# Shaping a nanobody against an Smr domain-containing protein

The target, an Smr domain-containing protein: MTSNRRQDQPSRLMKQANLPTEVHLRQMKVRAALDKLDRYLNDAAVAGFPRVRVVHGKGTGTMKRAVAEFLAGHPLVARQYPASPSEGNGGVTIAELA

The starting nanobody: DVQLVESGGGLVQPGGSLRLSCAASGRTSSLDQMGWFRQAPGKEREFIGAIRLSDDKTYYALSEKGRFTISRDNSKNTLYLQMNSLRPEDTAVYYCAARSPSPDPTDNVFNYWGQGTLVTVSS

Predicted structure:
Amino acid sequence: MTSNRRQDQPSRLMKQANLPTEVHLRQMKVRAALDKLDRYLNDAAVAGFPRVRVVHGKGTGTMKRAVAEFLAGHPLVARQYPASPSEGNGGVTIAELA
Amino acid sequence: DVQLVESGGGLVQPGGSLRLSCAASGRTSSLDQMGWFRQAPGKEREFIGAIRLSDDKTYYALSEKGRFTISRDNSKNTLYLQMNSLRPEDTAVYYCAARSPSPDPTDNVFNYWGQGTLVTVSS
């Protein structure tokens, strides 16, 4: 039974099958962004991605720092490091999955 | 200062189930994660999944995670791996691992390892 229309919300299987290799966190409150990131990391690990791009932006650095702290304690993340300047210019963190 | 001892391995037929246990002792209060790995003969070690000890949230990397479930007992000194619908391809040495927080926040390596328990899936 679907409480929502399927055209408006992709199924969990379809989301995993079409999962992009990056997740976008810009223009979000920190709590919401970390919840989105957590769900994305679960899906990426199931999809077998060896690394993903976490797009948090430069801004004041608040989101970047929150992401770094969250990734440091996350069981699915083996390593993290900034994307190269040409690929992220300080707004992207690479998370290598376990 | 942390010791991990796995148990529960053995011979099981395809389609069967097995529950592995990992007893943790020593300075376990310093740990923030525990998890399971496996290594089949001739293959690289494979991450199965982990549990974050602060909130018991589980995370899985193995693509068929629906067959494997990680849990912890209420004393929180024993980690379990429930394996269902086992296949010959699941034959491997299974390792319990644990992590205490690293001074380097960019590196989340598991610091403590058990000696492993052999699971053989064969008719």
């Amino acid at each position: 039974m679907t409480s929502n229309r399927r055209q408006d919300q992709p199924s969990r299987l379809m989301k995993q099958a079409n999962l992009p290799t990056e997740v976008h966190l810009r223009q979000m409150k920190v709590r919401a962004a970390l919840d989105k990131l957590d769900r994305y990391l679960n899906d990426a690990a199931v999809a077998g991605f060896p690394r993903v791009r976490v797009v948090h932006g430069k801004g004041t650095g608040t989101m970047k720092r929150a992401v770094a702290e969250f990734l440091a304690g996350h069981p699915l993340v083996a390593r993290q490091y900034p994307a190269s300047p040409s690929e992220g210019n300080g707004g992207v963190t690479i998370a290598e999955l376990a | 200062d942390v010791q991990l001892v796995e148990s529960g391995g053995g011979l099981v037929q395809p389609g069967g189930s097995l529950r592995l246990s990992c007893a943790a002792s020593g300075r376990t209060s310093s740990l923030d994660q525990m998890g399971w790995f496996r290594q089949a003969p001739g293959k690289e070690r494979e991450f199965i999944g982990a549990i974050r000890l602060s909130d018991d949230k589980t995370y899985y990397a193995l693509s068929e995670k629906g067959r494997f479930t990680i849990s912890r007992d209420n004393s929180k000194n024993t980690l379990y791996l429930q394996m269902n619908s086992l296949r010959p391809e699941d034959t491997a040495v299974y390792y319990c691992a644990a992590r205490s927080p690293s001074p380097d926040p960019t590196d989340n390596v598991f610091n403590y390892w058990g000696q492993g328990t052999l699971v053989t899936v064969s008719s």

The site centers on the target's loop from Ala72 to Val77. Around it lie a helix carrying Ala68 and Glu69, a strand from Ala78 to Tyr81, and a helical stretch carrying Asp38 and Asn42. Numbering is sequential along each chain and follows no antibody scheme.

All structures here are predicted, and every binding outcome is computed from them rather than measured. Each mutant is built on the running best, initially the starting nanobody, and compared with it.

## The CDRs along the target's loop and strand

If binder Arg99 changes to Leu and Asn108 to Asp, does the nanobody lose grip? Yes, its predicted grip loosens greatly. In CDR3, Arg99 hydrogen-bonds to the backbone of target Ala72, and Asn108 to that of target Leu71, Ala72, His74 and Val77. Neither new side chain can donate such bonds, which may explain why the mutant has no reliable placement.

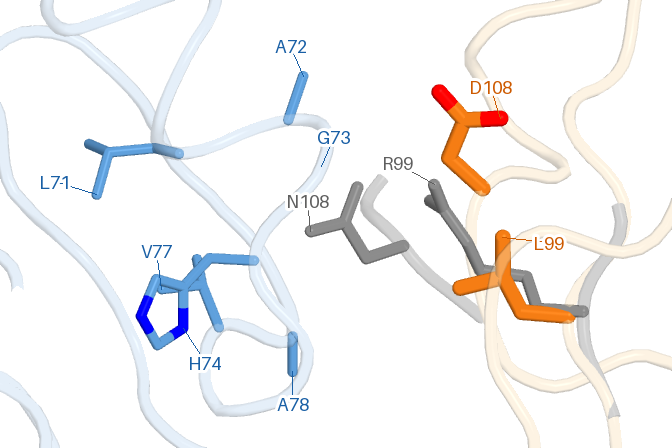
Arg99 to Leu and Asn108 to Asp, overlaid on the earlier pose near target Leu71, Ala72, His74 and Val77, with old side chains gray, new ones orange and target residues blue. Only one of the repeated predictions is pictured each time, with dashes for its possible hydrogen bonds; some don't hold up in repeat predictions, and the text doesn't count them.

Is the mutant with Gln33 to Ala, Pro105 to Trp and Thr106 to Ser an upgrade or a downgrade? A large predicted upgrade, and it becomes the running best. In CDR1, Ala33 gives up a hydrogen bond to target Gly73 but still rests against Pro75. In CDR3, Trp105 and Ser106 keep backbone bonds to target Gln80, while the broad indole ring adds contact with target Ala68, Glu69 and Ala72.

Covering that patch plausibly helps, though no substitution is tested alone. The pose also shifts: binder Arg52 meets target Pro75, and binder Arg99 gains bonds to the loop's backbone as Asn108 loses some.

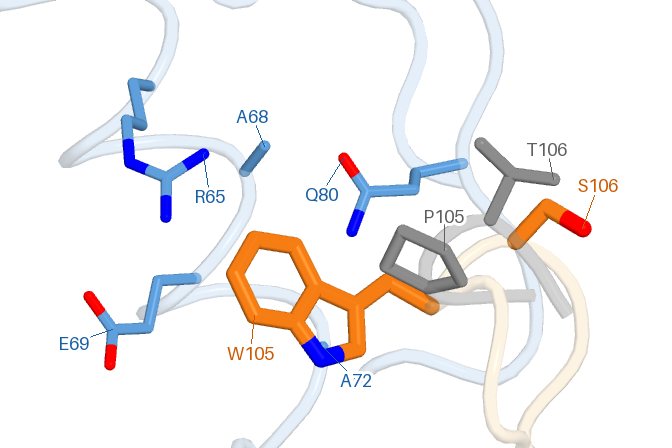
Pro105 to Trp and Thr106 to Ser beside target Ala68, Glu69, Ala72 and Gln80.

How does pairing Arg52 to His with Arg99 to Trp change affinity? It is predicted to fall sharply, with no dependable pose. Binder Arg52 lies against target Pro75, and Arg99 now bonds to the target backbone at Ala72, His74 and Val77. Rigid rings probably cannot reproduce arginine's flexible reach, though either substitution could be responsible.

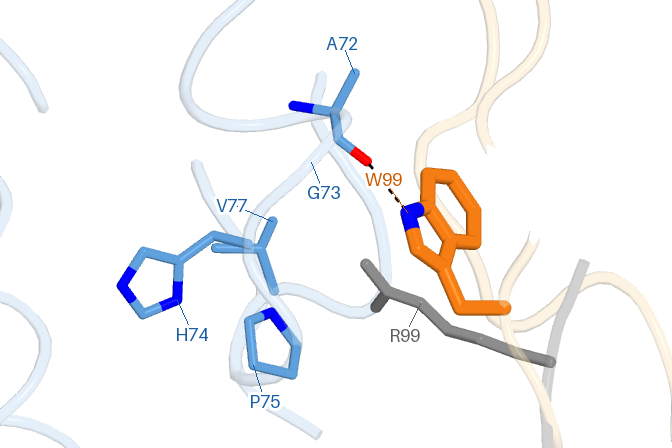
Arg99 to Trp beside target Ala72, Gly73, His74, Pro75 and Val77.

Would Tyr59 to His with Val109 to Trp be a step backward? Yes, modelled binding worsens greatly, and the pose becomes uncertain. Tyr59, in CDR2, hydrogen-bonds to target Asp38 and nestles against His74, Pro75 and Leu76, while binder Val109 touches target Ala78. Histidine may be too short for the first role, or tryptophan too bulky for the second.

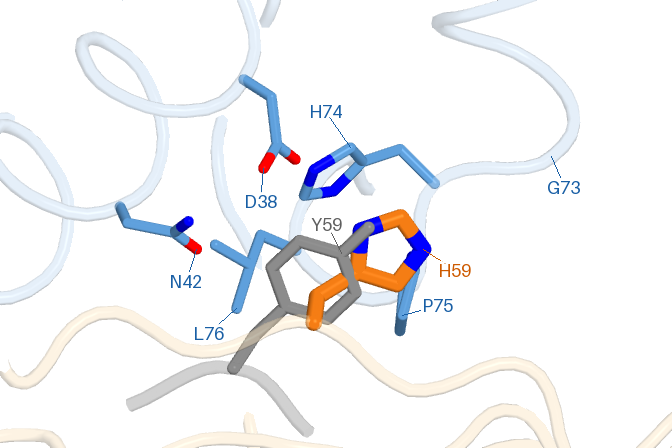
Tyr59 to His among target Asp38, Asn42, His74, Pro75 and Leu76.

## Around the target's Pro75

Does Phe110 to Tyr cost the binder any grip? No, its computed grip tightens, and this mutant becomes the running best. Phe110, in CDR3, only grazes target Pro75 and Ala98. Tyrosine settles against Ala98 and hydrogen-bonds to the backbone of Pro75, so its added hydroxyl is the likely benefit. Elsewhere, binder Tyr59 gains packing with target Asp38, and the backbone of binder Tyr60 bonds to target Asn42.

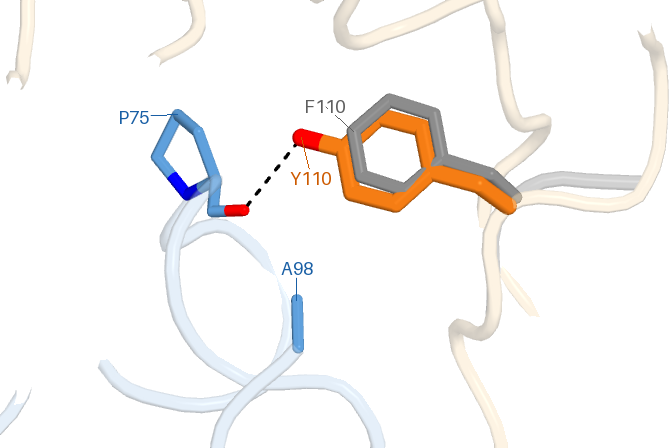
Phe110 to Tyr beside target Pro75 and Ala98.

Is Ala33 to Gly an upgrade or a downgrade for binding? A predicted downgrade, so alanine stays. Its methyl group touches target Pro75, whereas glycine makes no lasting contact. Losing that small nonpolar contact, perhaps along with some rigidity in CDR1, could account for the decline.

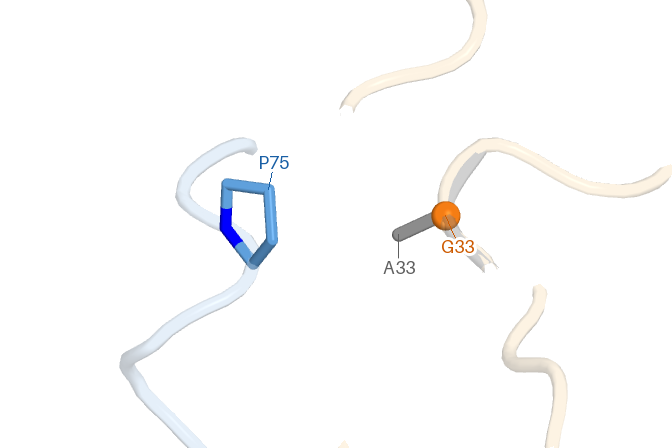
Ala33 to Gly beside target Pro75.

## CDR3 and the target's exposed backbone

What do Arg99 to Ile and Asn108 to Asp together do to affinity? They are expected to lower it steeply, and no clear pose emerges. Isoleucine cannot replace arginine's bonds to the target backbone at Ala72, His74 and Val77. Binder Asn108 sits against target Ala72 and pairs with the backbone of Ala78, where a negative charge might be unwelcome among carbonyl oxygens.

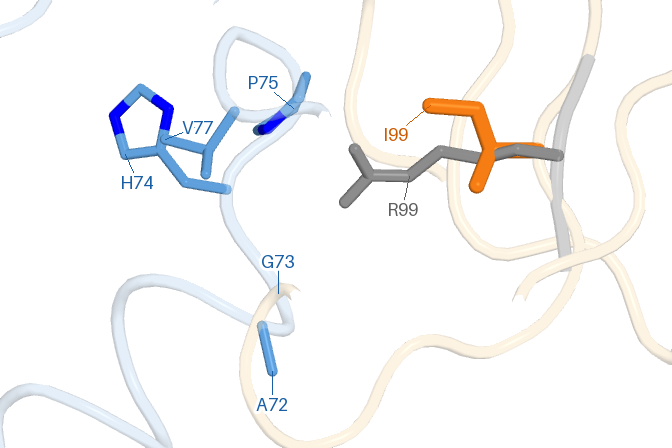
Arg99 to Ile, overlaid on the earlier pose near target Ala72, His74 and Val77.

Would Arg99 to Ile with Val109 to Gln set the binder back? No, it is a predicted step forward, and the new running best. Ile99 trades arginine's hydrogen bonds for contact with target Gly73. Gln109 keeps valine's backbone pairing with target Ala78, lies against Ala72 and Ala78, and adds bonds to the backbone of Leu71, Gly73 and Val77. The pose shifts, bringing binder Asp32 against target Gly73.

Glutamine's amide seems to take over as donor to the loop. The previous mutant may therefore suffer from lacking such a replacement, from carrying Asp108, or both.

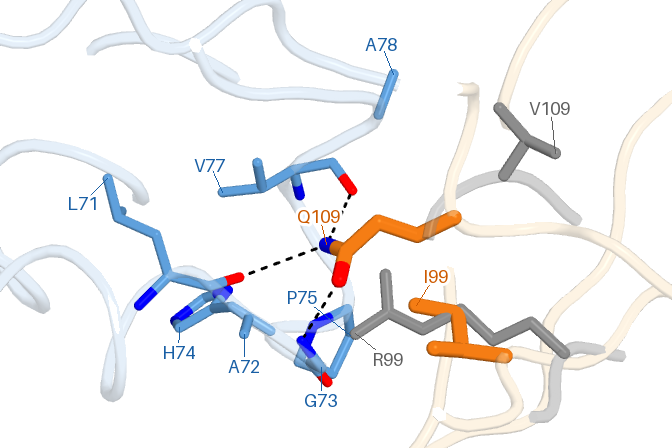
Val109 to Gln and Arg99 to Ile beside target Leu71, Ala72, Gly73, Val77 and Ala78.

## The flanking helices and the loop between them

With Tyr59 to Gln and Trp105 to His, does the nanobody lose its hold? Yes, its predicted hold weakens greatly, leaving its position unresolved. Binder Tyr59 spans target Asp38, Asn42 and the loop, while binder Trp105 covers target Ala68, Ala72 and Gln80. Both substitutions reduce aromatic surface, which probably thins the packing on either flank.

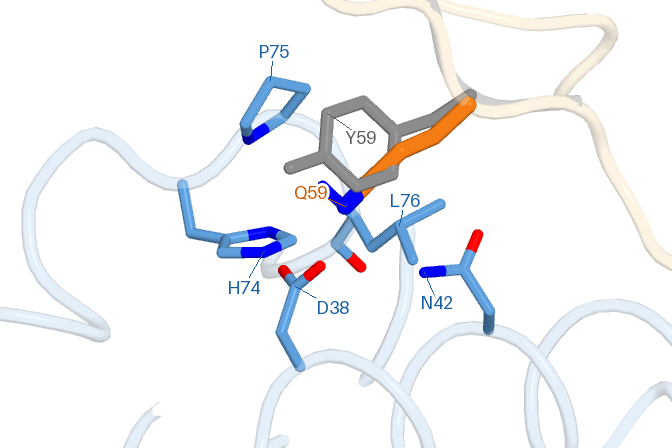
Tyr59 to Gln, overlaid on the earlier pose near target Asp38, Asn42 and Pro75.

Do Ala33 to Asn, Ile99 to Thr and Trp105 to His add up to an upgrade or a downgrade? A computed downgrade. In a shifted pose, Asn33 keeps contact with target Pro75 and adds a bond to the backbone of Gly73. However, Thr99 has no stable partner, and His105 retains target Ala72 and a backbone bond to Gln80 but no longer reaches Ala68. The lost packing may outweigh the new bond.

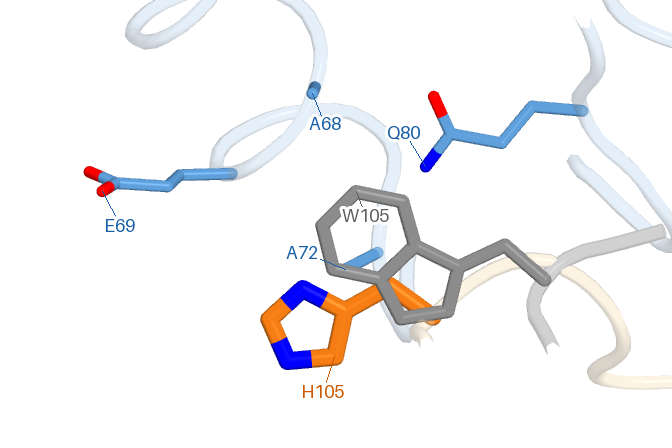
Trp105 to His beside target Ala68, Glu69, Ala72 and Gln80.

How does Arg52 to Tyr affect affinity? Predicted affinity drops a long way, and the mutant cannot be placed with confidence. This CDR2 arginine simply leans on target Pro75, a contact that does not by itself explain so large a loss. A stiff ring may fit poorly where a flexible chain can bend.

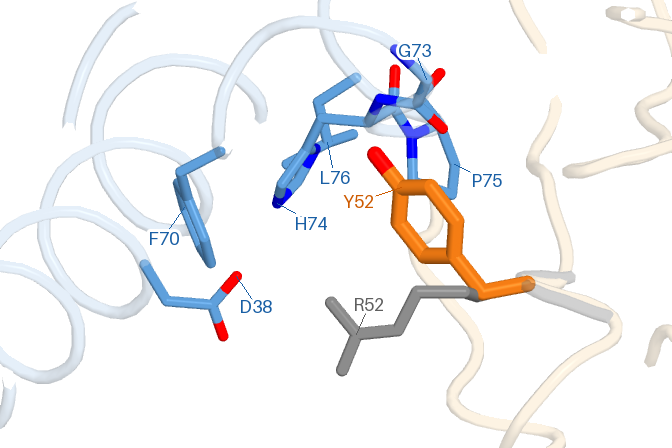
Arg52 to Tyr, overlaid on the earlier pose near target Asp38, Phe70, His74 and Pro75.

Is combining Trp105 to Tyr, Gln109 to Gly and Asn111 to Gly a step backward? Yes, modelled binding is far worse, with no settled pose. Tyr105 offers less surface to target Ala68 and Ala72, and Gly109 lacks the amide that bonds to the target's loop. Binder Asn111 has no consistent contact to lose, though the added glycines may make CDR3 too floppy.

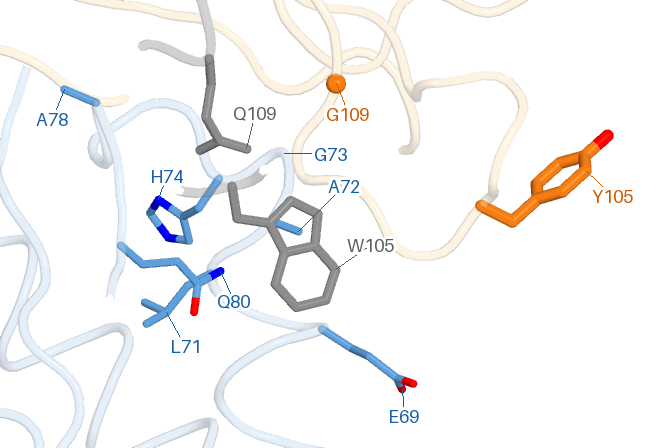
Gln109 to Gly and Trp105 to Tyr, overlaid on the earlier pose near target Leu71, Ala72, Ala78 and Gln80.

## CDR2 between the target's Asp38 and Pro75

Would Tyr59 to Lys loosen the binder's grip? Yes, severely, according to a prediction that yields no trustworthy pose. Lysine could in principle pair with target Asp38, but binder Lys57 already forms that salt bridge. It also lacks the flat ring that tyrosine sets against target His74, Pro75 and Leu76, so charge appears a poor substitute for shape.

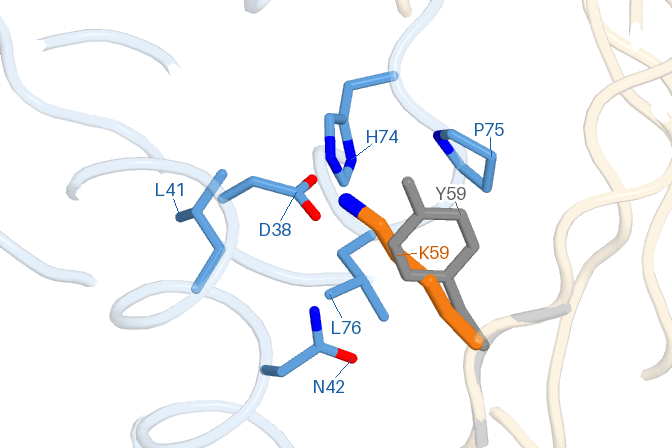
Tyr59 to Lys, overlaid on the earlier pose near target Asp38, Asn42, Pro75 and Leu76.

Is Tyr59 to Met a move up or down for binding? A long way down in the prediction, again without a convincing pose. Methionine offers nonpolar surface, but has neither a ring nor a hydroxyl for target Asp38. Taken with the other replacements, this suggests that the position needs tyrosine's particular combination of reach, flatness and hydrogen bonding.

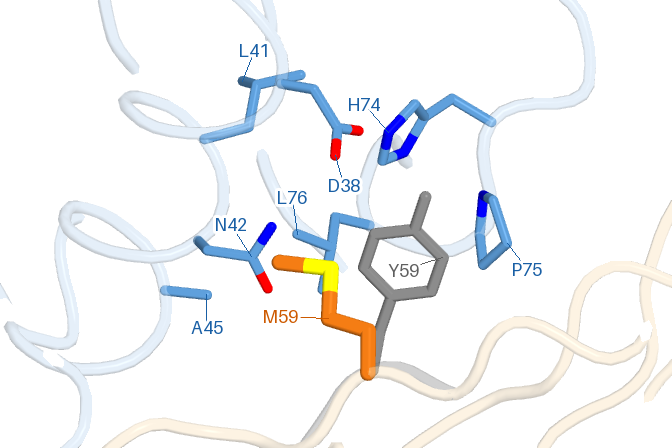
Tyr59 to Met, overlaid on the earlier pose near target Asp38, Asn42, His74 and Leu76.

## Where the target's loop joins its strand

What happens to affinity when Tyr59 to Met comes with Gln109 to Trp? It is computed to fall far below that of the running best, with the pose in doubt. Tryptophan is unlikely to match glutamine's bonds to target Leu71, Gly73 and Val77. Yet Met59 alone already causes a large predicted loss, so this mutant says little about Trp109.

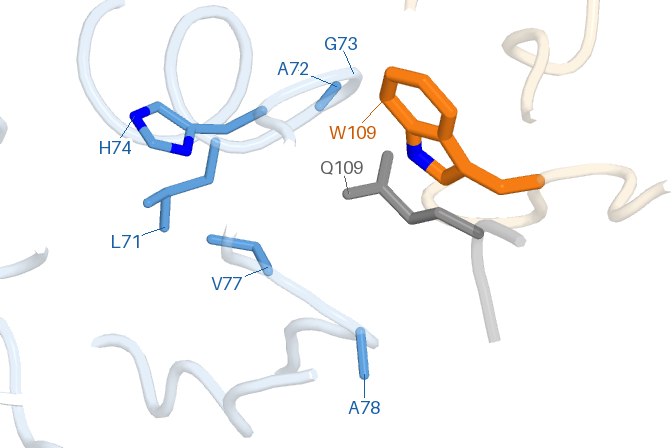
Gln109 to Trp, overlaid on the earlier pose near target Leu71, Gly73, Val77 and Ala78.

Would Trp105 to Tyr, Asn108 to Gln and Gln109 to Asp move the binder backward? Yes, expected binding deteriorates greatly, and no firm placement is found. Binder Asn108 only brushes target Ala78 and Arg79, whereas binder Trp105 and Gln109 are closely engaged. Asp109 would offer the loop's carbonyls a negative charge in place of a donor, a plausible cause that cannot be separated from the other substitutions.

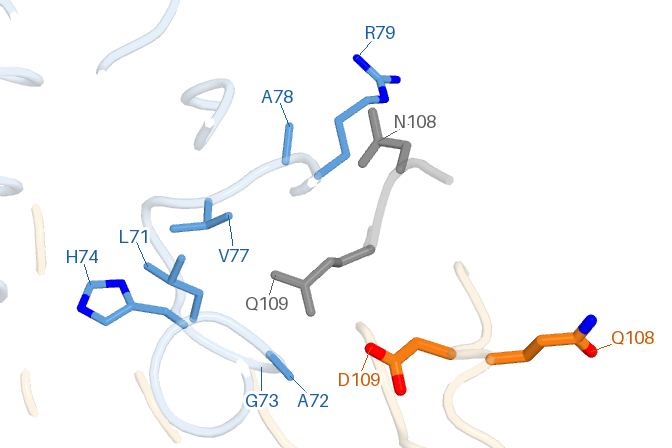
Gln109 to Asp and Asn108 to Gln, overlaid on the earlier pose near target Leu71, Gly73, Val77, Ala78 and Arg79.

## The whole interface

The best design of the series carries Gln33 to Ala, Arg99 to Ile, Pro105 to Trp, Thr106 to Ser, Val109 to Gln and Phe110 to Tyr. Its interface is confidently modelled, and its predicted binding is far better than the starting nanobody's.

Its sequence: DVQLVESGGGLVQPGGSLRLSCAASGRTSSLDAMGWFRQAPGKEREFIGAIRLSDDKTYYALSEKGRFTISRDNSKNTLYLQMNSLRPEDTAVYYCAAISPSPDWSDNQYNYWGQGTLVTVSS

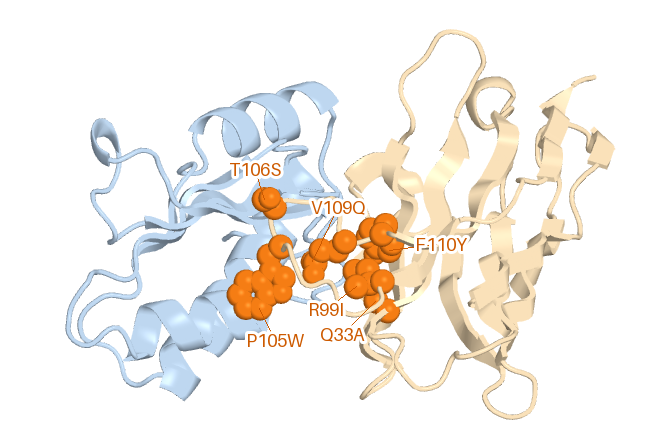
The final complex, with the target pale blue, the binder pale orange and side chains that differ from the start as orange spheres.

The predictions favor a binder that donates hydrogen bonds to the backbone of the target's loop and sets aromatic rings on either side. On the binder, Gln109 and Tyr110 supply the donors, Tyr59 bridges target Asp38 and the loop, and Trp105 covers target Ala68 and Ala72. The backbone of binder residues 105, 106 and 109 pairs with the target's strand.

Near target Pro75, the predictions prefer alanine to glycine at binder position 33 and retain arginine at 52. Isoleucine suits position 99 when Gln109 is present. Binder Lys57 against target Asp38, and framework Phe47 against target Leu76 and Ala98, also belong to the interface, though neither is varied.

The clearest things to avoid are replacing binder Tyr59 and putting a ring at 52. Smaller rings at 105, aspartate at 108 or 109, and removing the loop's hydrogen-bond partners without replacement also look unfavorable, although that evidence comes only from combined substitutions.